The target is a STAS/SEC14 domain-containing protein from Celeribacter baekdonensis.

Target sequence: MIRIDTLNDTALAVTLEGNITSDDIKVVETALEPMLQRPAPYGLMVDLTGFSDFTAGALFEDFRYEMSLIRRWNEFHHMSIVTDRNWVGTWVGMIQPLFPKIEIKLFGPDQRAEARAFAASVTSAPVT

Starting antibody Fv, numbered sequentially along each chain: VH: EVQLQQSGPDLVKPGASVKISCKTSGYTFTDYLMHWVKQSHGKSLEWIGGIFPLTDKASYNQKFKDKATMTVDKSSSTGYMELRSLTSEDSAVYYCTRGLSGFIPAFVFAYWGQGTLVTVSS VL: DIQMTQTTSSLSASLGDRVTITCSASQGIDKGLNWYQQKPDGTVKLLIYYASKLQSGVPSRFSGSGSGTDYSLTISNLEPEDIATYYCQQDYSPPFTFGGGTKLEIK

Co-folded model of the target and the binder:
Amino acid sequence: MIRIDTLNDTALAVTLEGNITSDDIKVVETALEPMLQRPAPYGLMVDLTGFSDFTAGALFEDFRYEMSLIRRWNEFHHMSIVTDRNWVGTWVGMIQPLFPKIEIKLFGPDQRAEARAFAASVTSAPVT
Amino acid sequence: EVQLQQSGPDLVKPGASVKISCKTSGYTFTDYLMHWVKQSHGKSLEWIGGIFPLTDKASYNQKFKDKATMTVDKSSSTGYMELRSLTSEDSAVYYCTRGLSGFIPAFVFAYWGQGTLVTVSS
Amino acid sequence: DIQMTQTTSSLSASLGDRVTITCSASQGIDKGLNWYQQKPDGTVKLLIYYASKLQSGVPSRFSGSGSGTDYSLTISNLEPEDIATYYCQQDYSPPFTFGGGTKLEIK
């Protein structure tokens, strides 16, 4: 299951709970569409604390959707990740060069308010 | 079909280096982490590290950071691991593995090469 | 580092038996536990991930369970092809560590 919270006009919070299906990924796609109509930059919070796994169909749908956004990822300037799993930092270090304009911060489950604030604090910046 | 084909066995002298190759097929090489795992005779498996071919970024088990260097060649879909300053403690079978998913989860070792025996003669 | 312990290094069982292999972690790993099968020829394959999720192509006679620090792998109807060494591995915190293995043999 995926829960979406709108933080402001340019920021969303996405909470993953249990097994994530293809329909759950489509919920994220639908929620992002209105925000992506607004001028960049955007903020995103992803809460992984309740996450179990993706179904095979969800893995394929997620990959397809992420590839559809490949030219827009650097429009997300603030990303917060809420997790209690220590491996996430290792993985973020490996992918960071793909997203040079994204500031990624990790937060514990007791720091959700700070994580939401970071994602929501994205501001319009001069295009460079 | 996902395949990881490793280079053949090596017999090397103490103090030398060895470079093991892992040629992949059946998937997009740059979409998944490649990991390396050591198995000493009569001992458990040890994670050496992982590398993301798309970014060339690696993370190492601290135990191996001064021993192993992982690299990739995206044009040939091949990963490499070099072991340096070899001692008898480095005699083992070495496996390359591919992560289950390109993003999450990345540290589930879903597909394995056949293993490469490295023997360090004294 | 998180130490993974498989206290039983060797098991003997008969064809058709239900076999359970255990694995414990030195701290909670929140189901970040995977099971691997290594055949005598050295071939390794993933059986179970996230404590209980069956990898594609793995027979349904394999199952996993557990939480916190204590995990198990069950084979519900032992077949000749199941003769192997079984390893647990945690993916919760680097370095990602393995158990010592449990060798399964036919009586």

All structures and binding outcomes here are computed from modeled complexes rather than measured.

## Step 1: CDR-H3 and CDR-L3

The predicted effect of heavy-chain A106L with light-chain P94L is favorable. Like the proline, Leu94 rests against target Asn86 and Trp87, but it adds a backbone hydrogen bond to Asn86, plausibly because leucine has the amide hydrogen that proline lacks. Position 106 goes from grazing target Trp91 to no lasting contact. Neither mutation is tested alone, and both carry forward as the parent.

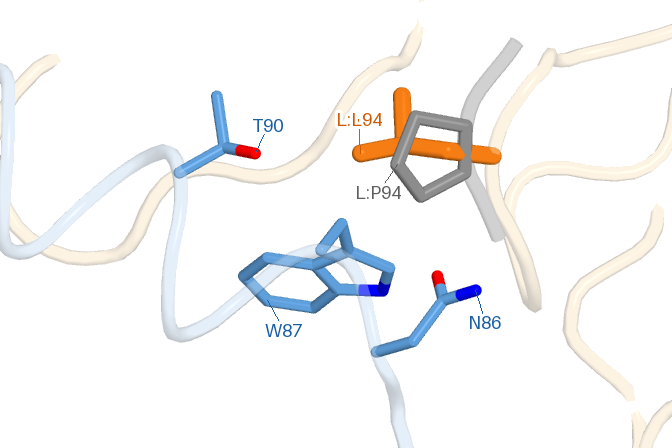
Light-chain P94L beside target Asn86, Trp87 and Thr90, with the old side chain gray, the new one orange and the target blue. Only one of the repeated predictions is pictured each time, with dashes for its possible hydrogen bonds; a bond that most other predictions lack is treated as absent in the text.

## Step 2: Neighbors in CDR-L3

Light-chain S93A and L94Y against this target: a large predicted impairment. In the parent, both positions hydrogen-bond to target Asn86, while the mutant has no reliably modeled complex. Removing the serine hydroxyl or crowding the site with tyrosine could each be responsible.

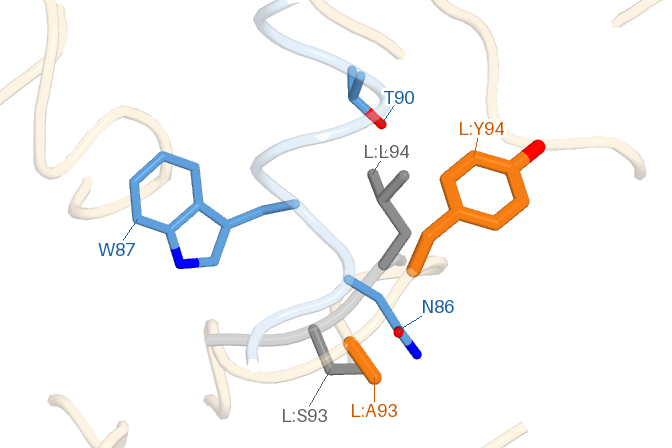
Light-chain L94Y and S93A with target Asn86, Trp87 and Thr90.

## Step 3: A hydroxyl in CDR-L2

The light-chain Y50F mutant is expected to bind about as well as the parent. The hydrogen bond to target Ser52 goes, but the ring still lies against Ser52 and also meets Asp53, so the hydroxyl seems dispensable. The parent stays.

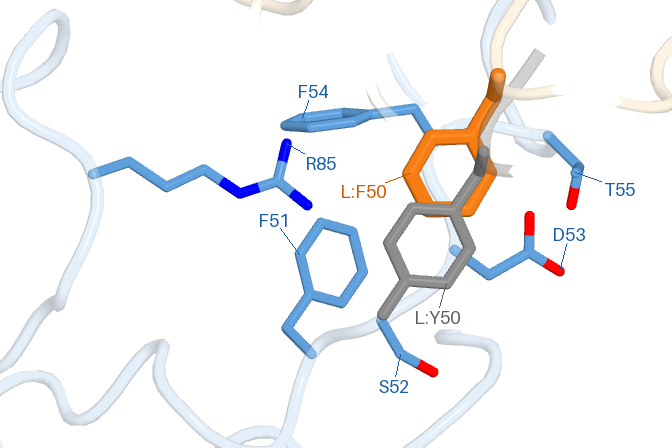
Light-chain Y50F beside target Phe51 through Thr55 and Arg85.

## Step 4: The middle of CDR-H3

The bottom line on heavy-chain I104F and P105K is essentially unchanged predicted binding. Phe104 keeps the isoleucine's contact with target Phe51 and adds Trp87, while Lys105 only brushes target Leu59, where proline had no regular partner. The extra contact brings no net gain, and neither mutation is kept.

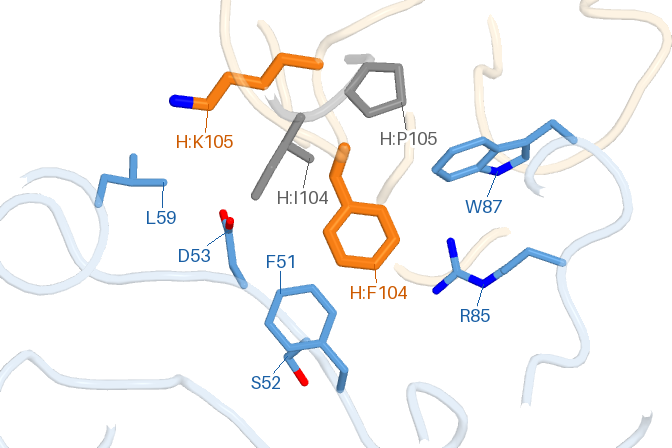
Heavy-chain I104F and P105K near target Phe51, Leu59 and Trp87, with the old binder laid onto the new pose.

## Step 5: Two heavy-chain hydrophobes

Following heavy-chain L54W and F103I, the modeled complex shows much the same binding. Trp54 touches target Leu98 as leucine did. Ile103 settles against target Phe63, where phenylalanine only skimmed Asp62, Glu66 and Trp91. Both sites may tolerate other hydrophobes, but the parent stands.

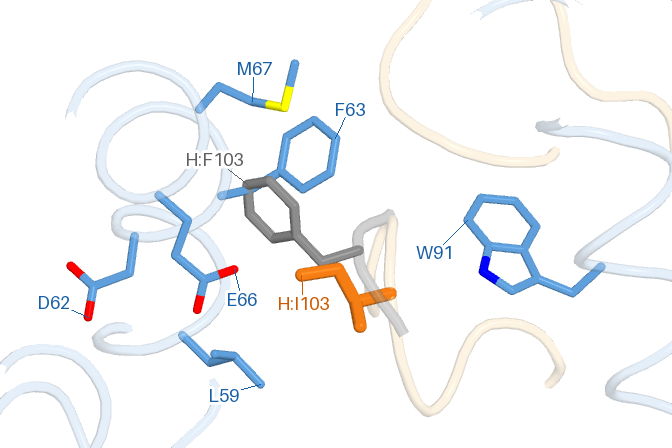
Heavy-chain F103I among target Asp62, Phe63, Glu66 and Trp91.

## Step 6: Moving an aromatic ring

For heavy-chain I104Y with light-chain F96P, the computed effect on binding is favorable. Where isoleucine reached only target Phe51, Tyr104 also meets Asp53, Phe54 and Trp87 and hydrogen-bonds to the Ser52 backbone. A ring with a polar tip plausibly suits this aromatic patch edged by backbone. Pro96 gives up the phenylalanine's contact with target Trp87, which heavy-chain Leu106 now touches. The credit cannot be divided, and both mutations join the parent.

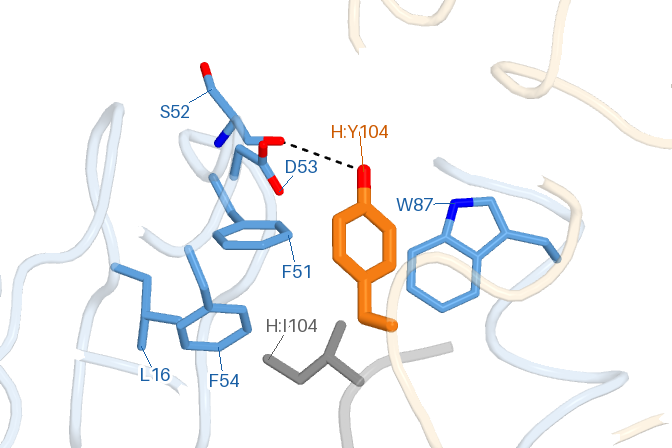
Heavy-chain I104Y with target Phe51, Ser52, Asp53, Phe54 and Trp87.

## Step 7: Positions 104 and 94

Heavy-chain Y104L with light-chain L94T: probably a wash, by prediction. Leu104 loses the hydrogen bond to target Ser52 and leaves Phe51, Asp53 and Phe54 for Phe60 and Trp91, keeping Trp87. Thr94 retains the backbone bond to target Asn86 and trades leucine's packing for a hydrogen bond to Thr90. These exchanges may offset each other, and the parent remains.

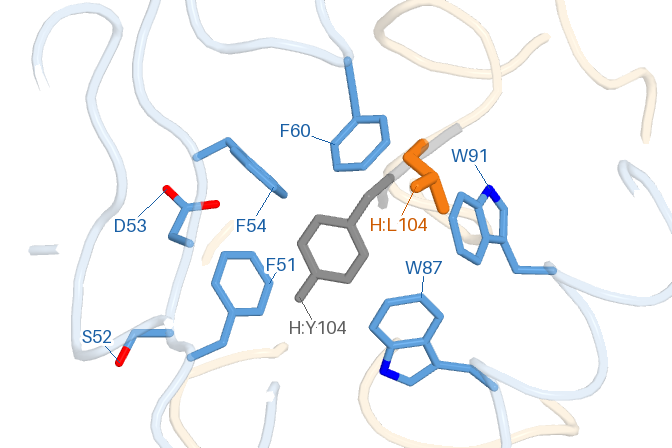
Heavy-chain Y104L among target Phe51, Phe54, Phe60, Trp87 and Trp91.

## Step 8: Larger rings in CDR-H2 and CDR-L3

The mutant carrying heavy-chain L54F and light-chain Y92W is predicted to bind far less tightly than the parent. Leu54 had touched target Leu98, and Tyr92 lay along target Arg85 with a backbone hydrogen bond; the mutant cannot be placed with confidence. Position 54 accepted tryptophan earlier, so suspicion falls on Y92W, without proof.

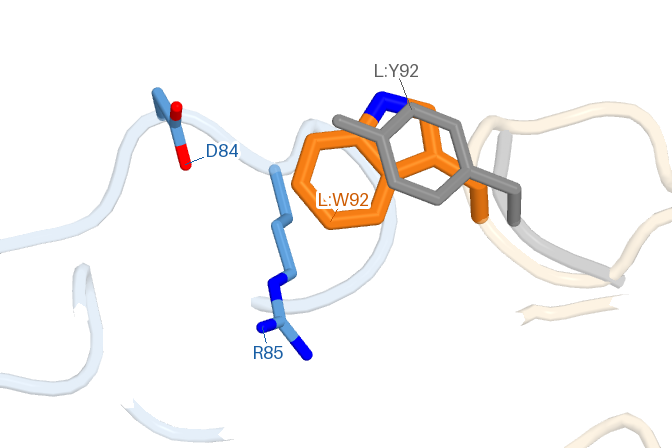
Light-chain Y92W beside target Asp84 and Arg85.

## Step 9: Tyrosine and alanine

For heavy-chain F52Y with light-chain L94A, the verdict is much poorer predicted binding. The parent's Phe52 sits against target Trp91, Met94 and Ile95, and its Leu94 covers target Asn86, Trp87 and Thr90. A hydroxyl may be unwelcome on the first surface and alanine too small for the second, but no dependable pose emerges to show it.

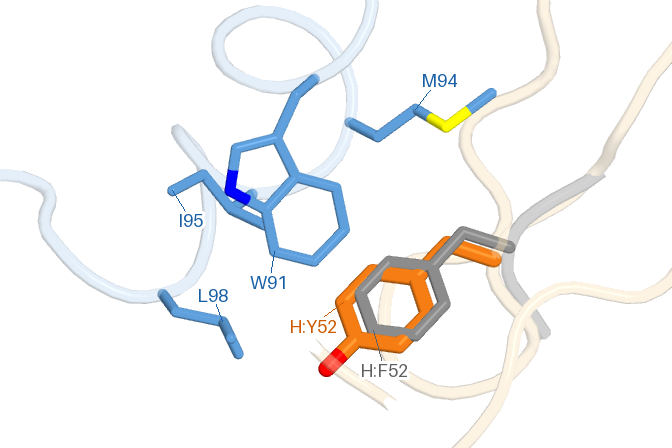
Heavy-chain F52Y near target Trp91, Met94, Ile95 and Leu98.

## Step 10: Two serines

After heavy-chain S59Q and light-chain S93L, modeled binding is impaired. Gln59 hydrogen-bonds to target Thr90, which serine scarcely reached. Leu93 leans on target Arg85 and Asn86 but cannot make the serine's hydrogen bond to Asn86, and light-chain Tyr92 loses its backbone bond to Arg85. The polar losses may outweigh the gains.

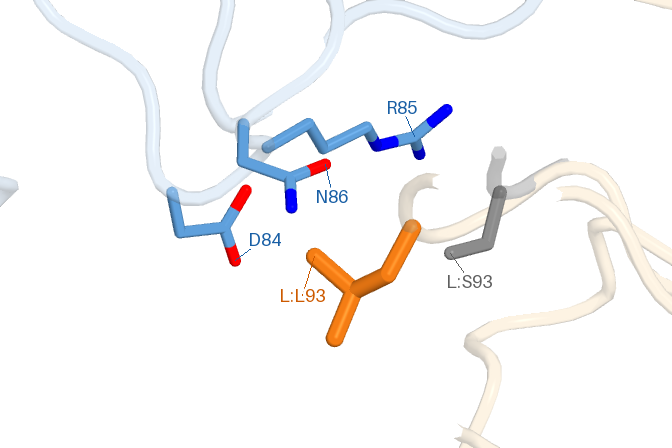
Light-chain S93L beside target Asp84, Arg85 and Asn86.

## Step 11: Shorter heavy-chain side chains

The predicted effect of heavy-chain K57S and L106V is strongly unfavorable. Ser57 keeps the lysine's contact with target Met94 but no longer reaches Pro97, while Val106 still touches target Trp87 and Trp91. Farther away, light-chain Lys53 loses its salt bridge to target Asp53, and light-chain Tyr92 its bond to target Arg85. The cost may therefore be spread across the interface.

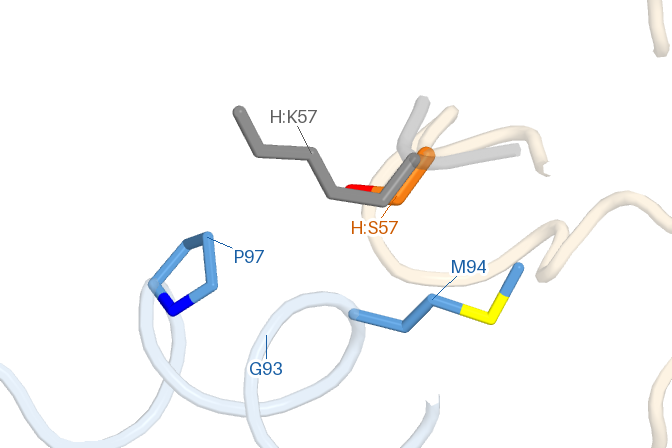
Heavy-chain K57S with target Gly93, Met94 and Pro97.

## Step 12: Isoleucine and glycine

Heavy-chain L106I with light-chain K53G: a probable impairment in the model. Ile106 holds target Trp91 but lets go of Trp87. Glycine forfeits both the lysine's salt bridge to target Asp53 and its hydrogen bond to the Phe54 backbone. Either loss could account for the result.

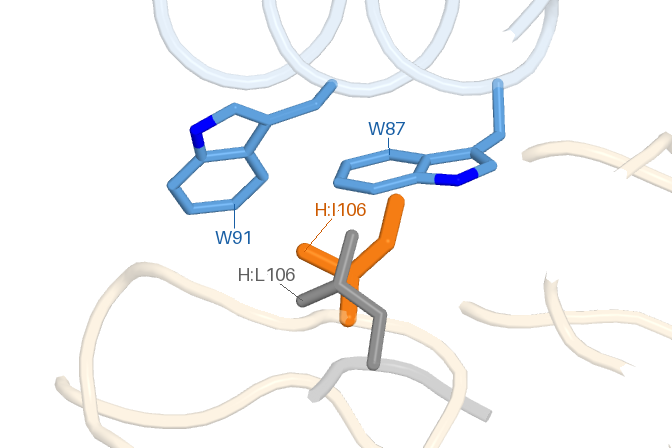
Heavy-chain L106I beside target Trp87 and Trp91.

## Step 13: Tyrosine and serine

The mutant with heavy-chain F52Y and light-chain L94S is expected to bind less tightly than the parent. Tyr52 keeps target Met94 and Ile95 but loses Trp91. Ser94 preserves the backbone bond to target Asn86 without any of leucine's packing. Only position 94 differs from step 9, so serine appears better tolerated than alanine here, though the contacts do not say why.

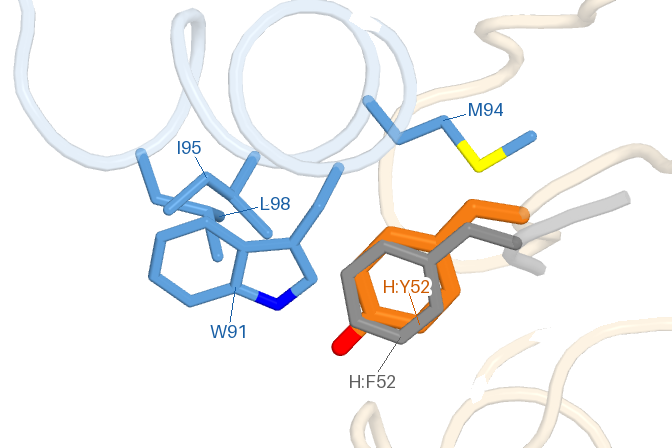
Heavy-chain F52Y with target Trp91, Met94, Ile95 and Leu98.

## Step 14: Two phenylalanines

Heavy-chain F52W and F107I come down to far poorer predicted binding, with no trustworthy placement of the mutant. The parent's Phe107 only grazes target Trp87, whereas Phe52 engages target Trp91, Met94 and Ile95. An oversized ring at 52 is a reasonable suspect, although Phe107 could matter to loop shape.

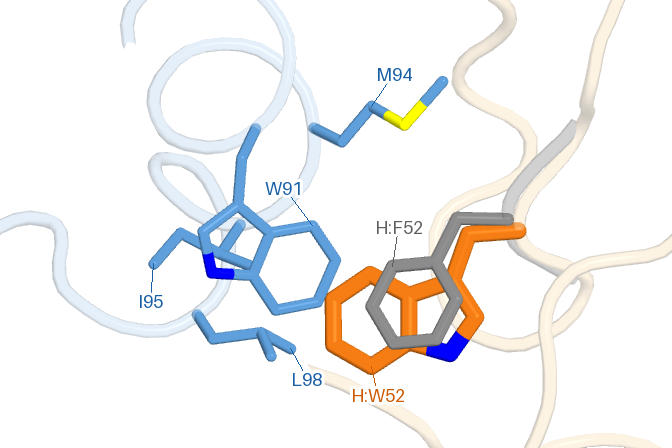
Heavy-chain F52W near target Trp91, Met94, Ile95 and Leu98, with the variant laid onto the parent's pose.

## Step 15: Positions 92 and 94

Following light-chain Y92F and L94R, the complex shows greatly impaired predicted binding. Phe92 stays against target Arg85 but loses the backbone hydrogen bond. Arg94 keeps the backbone bond to target Asn86, touches Trp87 and hydrogen-bonds to Thr90. The pose also shifts, perhaps to accommodate the long, charged side chain; the local contacts hardly explain so large a drop.

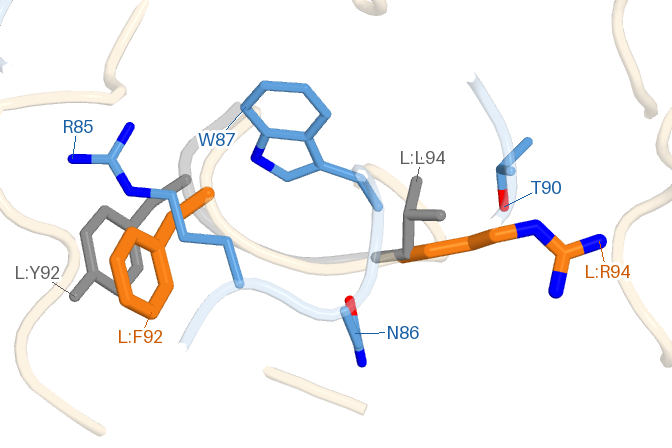
Light-chain L94R and Y92F with target Arg85, Asn86, Trp87 and Thr90.

## Step 16: A leucine isomer

The computed effect of light-chain L94I alone is strongly favorable, and it is kept. Ile94 retains the backbone bond to target Asn86 and the contact with Trp87, but no longer packs against Asn86 or Thr90. Elsewhere, heavy-chain Leu106 leaves target Trp87, while heavy-chain Asp31 hydrogen-bonds to the target Arg64 backbone and meets Asp62, despite their like charges. The local contacts do not explain the gain; isoleucine's β-branch may reseat the Fv so that CDR-H1 engages.

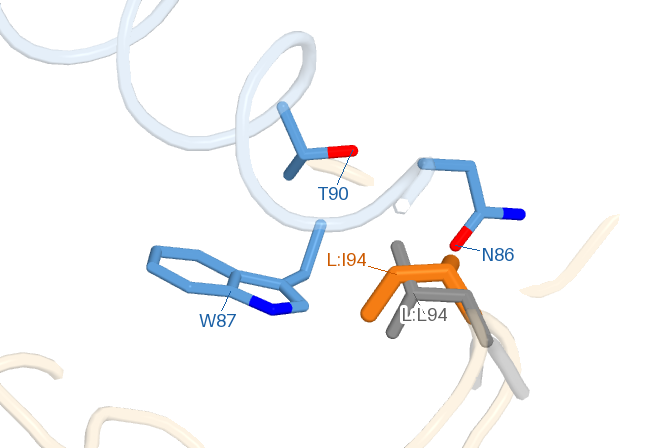
Light-chain L94I beside target Asn86, Trp87 and Thr90.

## What the target wants

The best design combines heavy-chain A106L and I104Y with light-chain P94I and F96P. It has a confidently modeled interface and is predicted to bind far better than the start.

Final sequence: VH: EVQLQQSGPDLVKPGASVKISCKTSGYTFTDYLMHWVKQSHGKSLEWIGGIFPLTDKASYNQKFKDKATMTVDKSSSTGYMELRSLTSEDSAVYYCTRGLSGFYPLFVFAYWGQGTLVTVSS VL: DIQMTQTTSSLSASLGDRVTITCSASQGIDKGLNWYQQKPDGTVKLLIYYASKLQSGVPSRFSGSGSGTDYSLTISNLEPEDIATYYCQQDYSIPPTFGGGTKLEIK

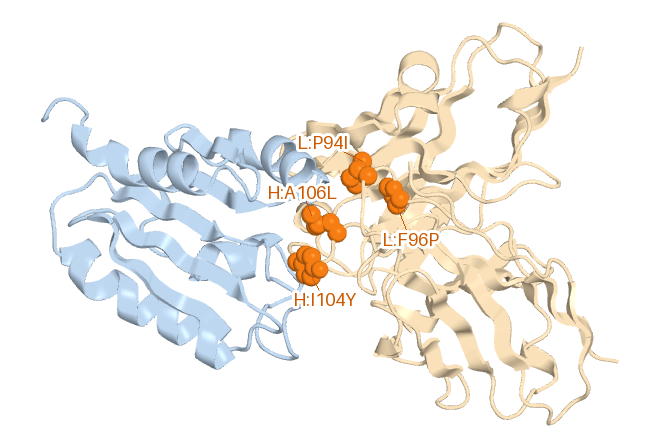
The final complex, with the target pale blue, the binder pale orange and side chains that differ from the start as orange spheres.

The predictions favor hydrophobic cover for the target's helical Trp87, Trp91, Met94, Ile95 and Leu98. Light-chain Ile94, the only mutation to improve the prediction on its own, meets Trp87 while its backbone bonds to Asn86. Heavy-chain Phe52 and Leu106 cover Trp91, and heavy-chain Lys57 reaches Met94 and Pro97. Heavy-chain Tyr104 fills the patch formed by target Phe51, Phe54 and Trp87, though other hydrophobes may serve there, as at heavy-chain 54 and 103.

Around that core, the models favor polar partners: light-chain Ser93 for target Asn86, the light-chain Tyr92 backbone for Arg85, light-chain Lys53 for Asp53, and heavy-chain Asp31 and Tyr32 for Arg64 and Asp62.

The predictions discourage larger rings at heavy-chain 52, shortening heavy-chain Lys57, replacing heavy-chain Leu106 with valine or isoleucine, altering light-chain Lys53, Tyr92 or Ser93, and very small, aromatic or charged residues at light-chain 94. Each of those warnings comes from paired mutations, so the blame on any one remains an inference.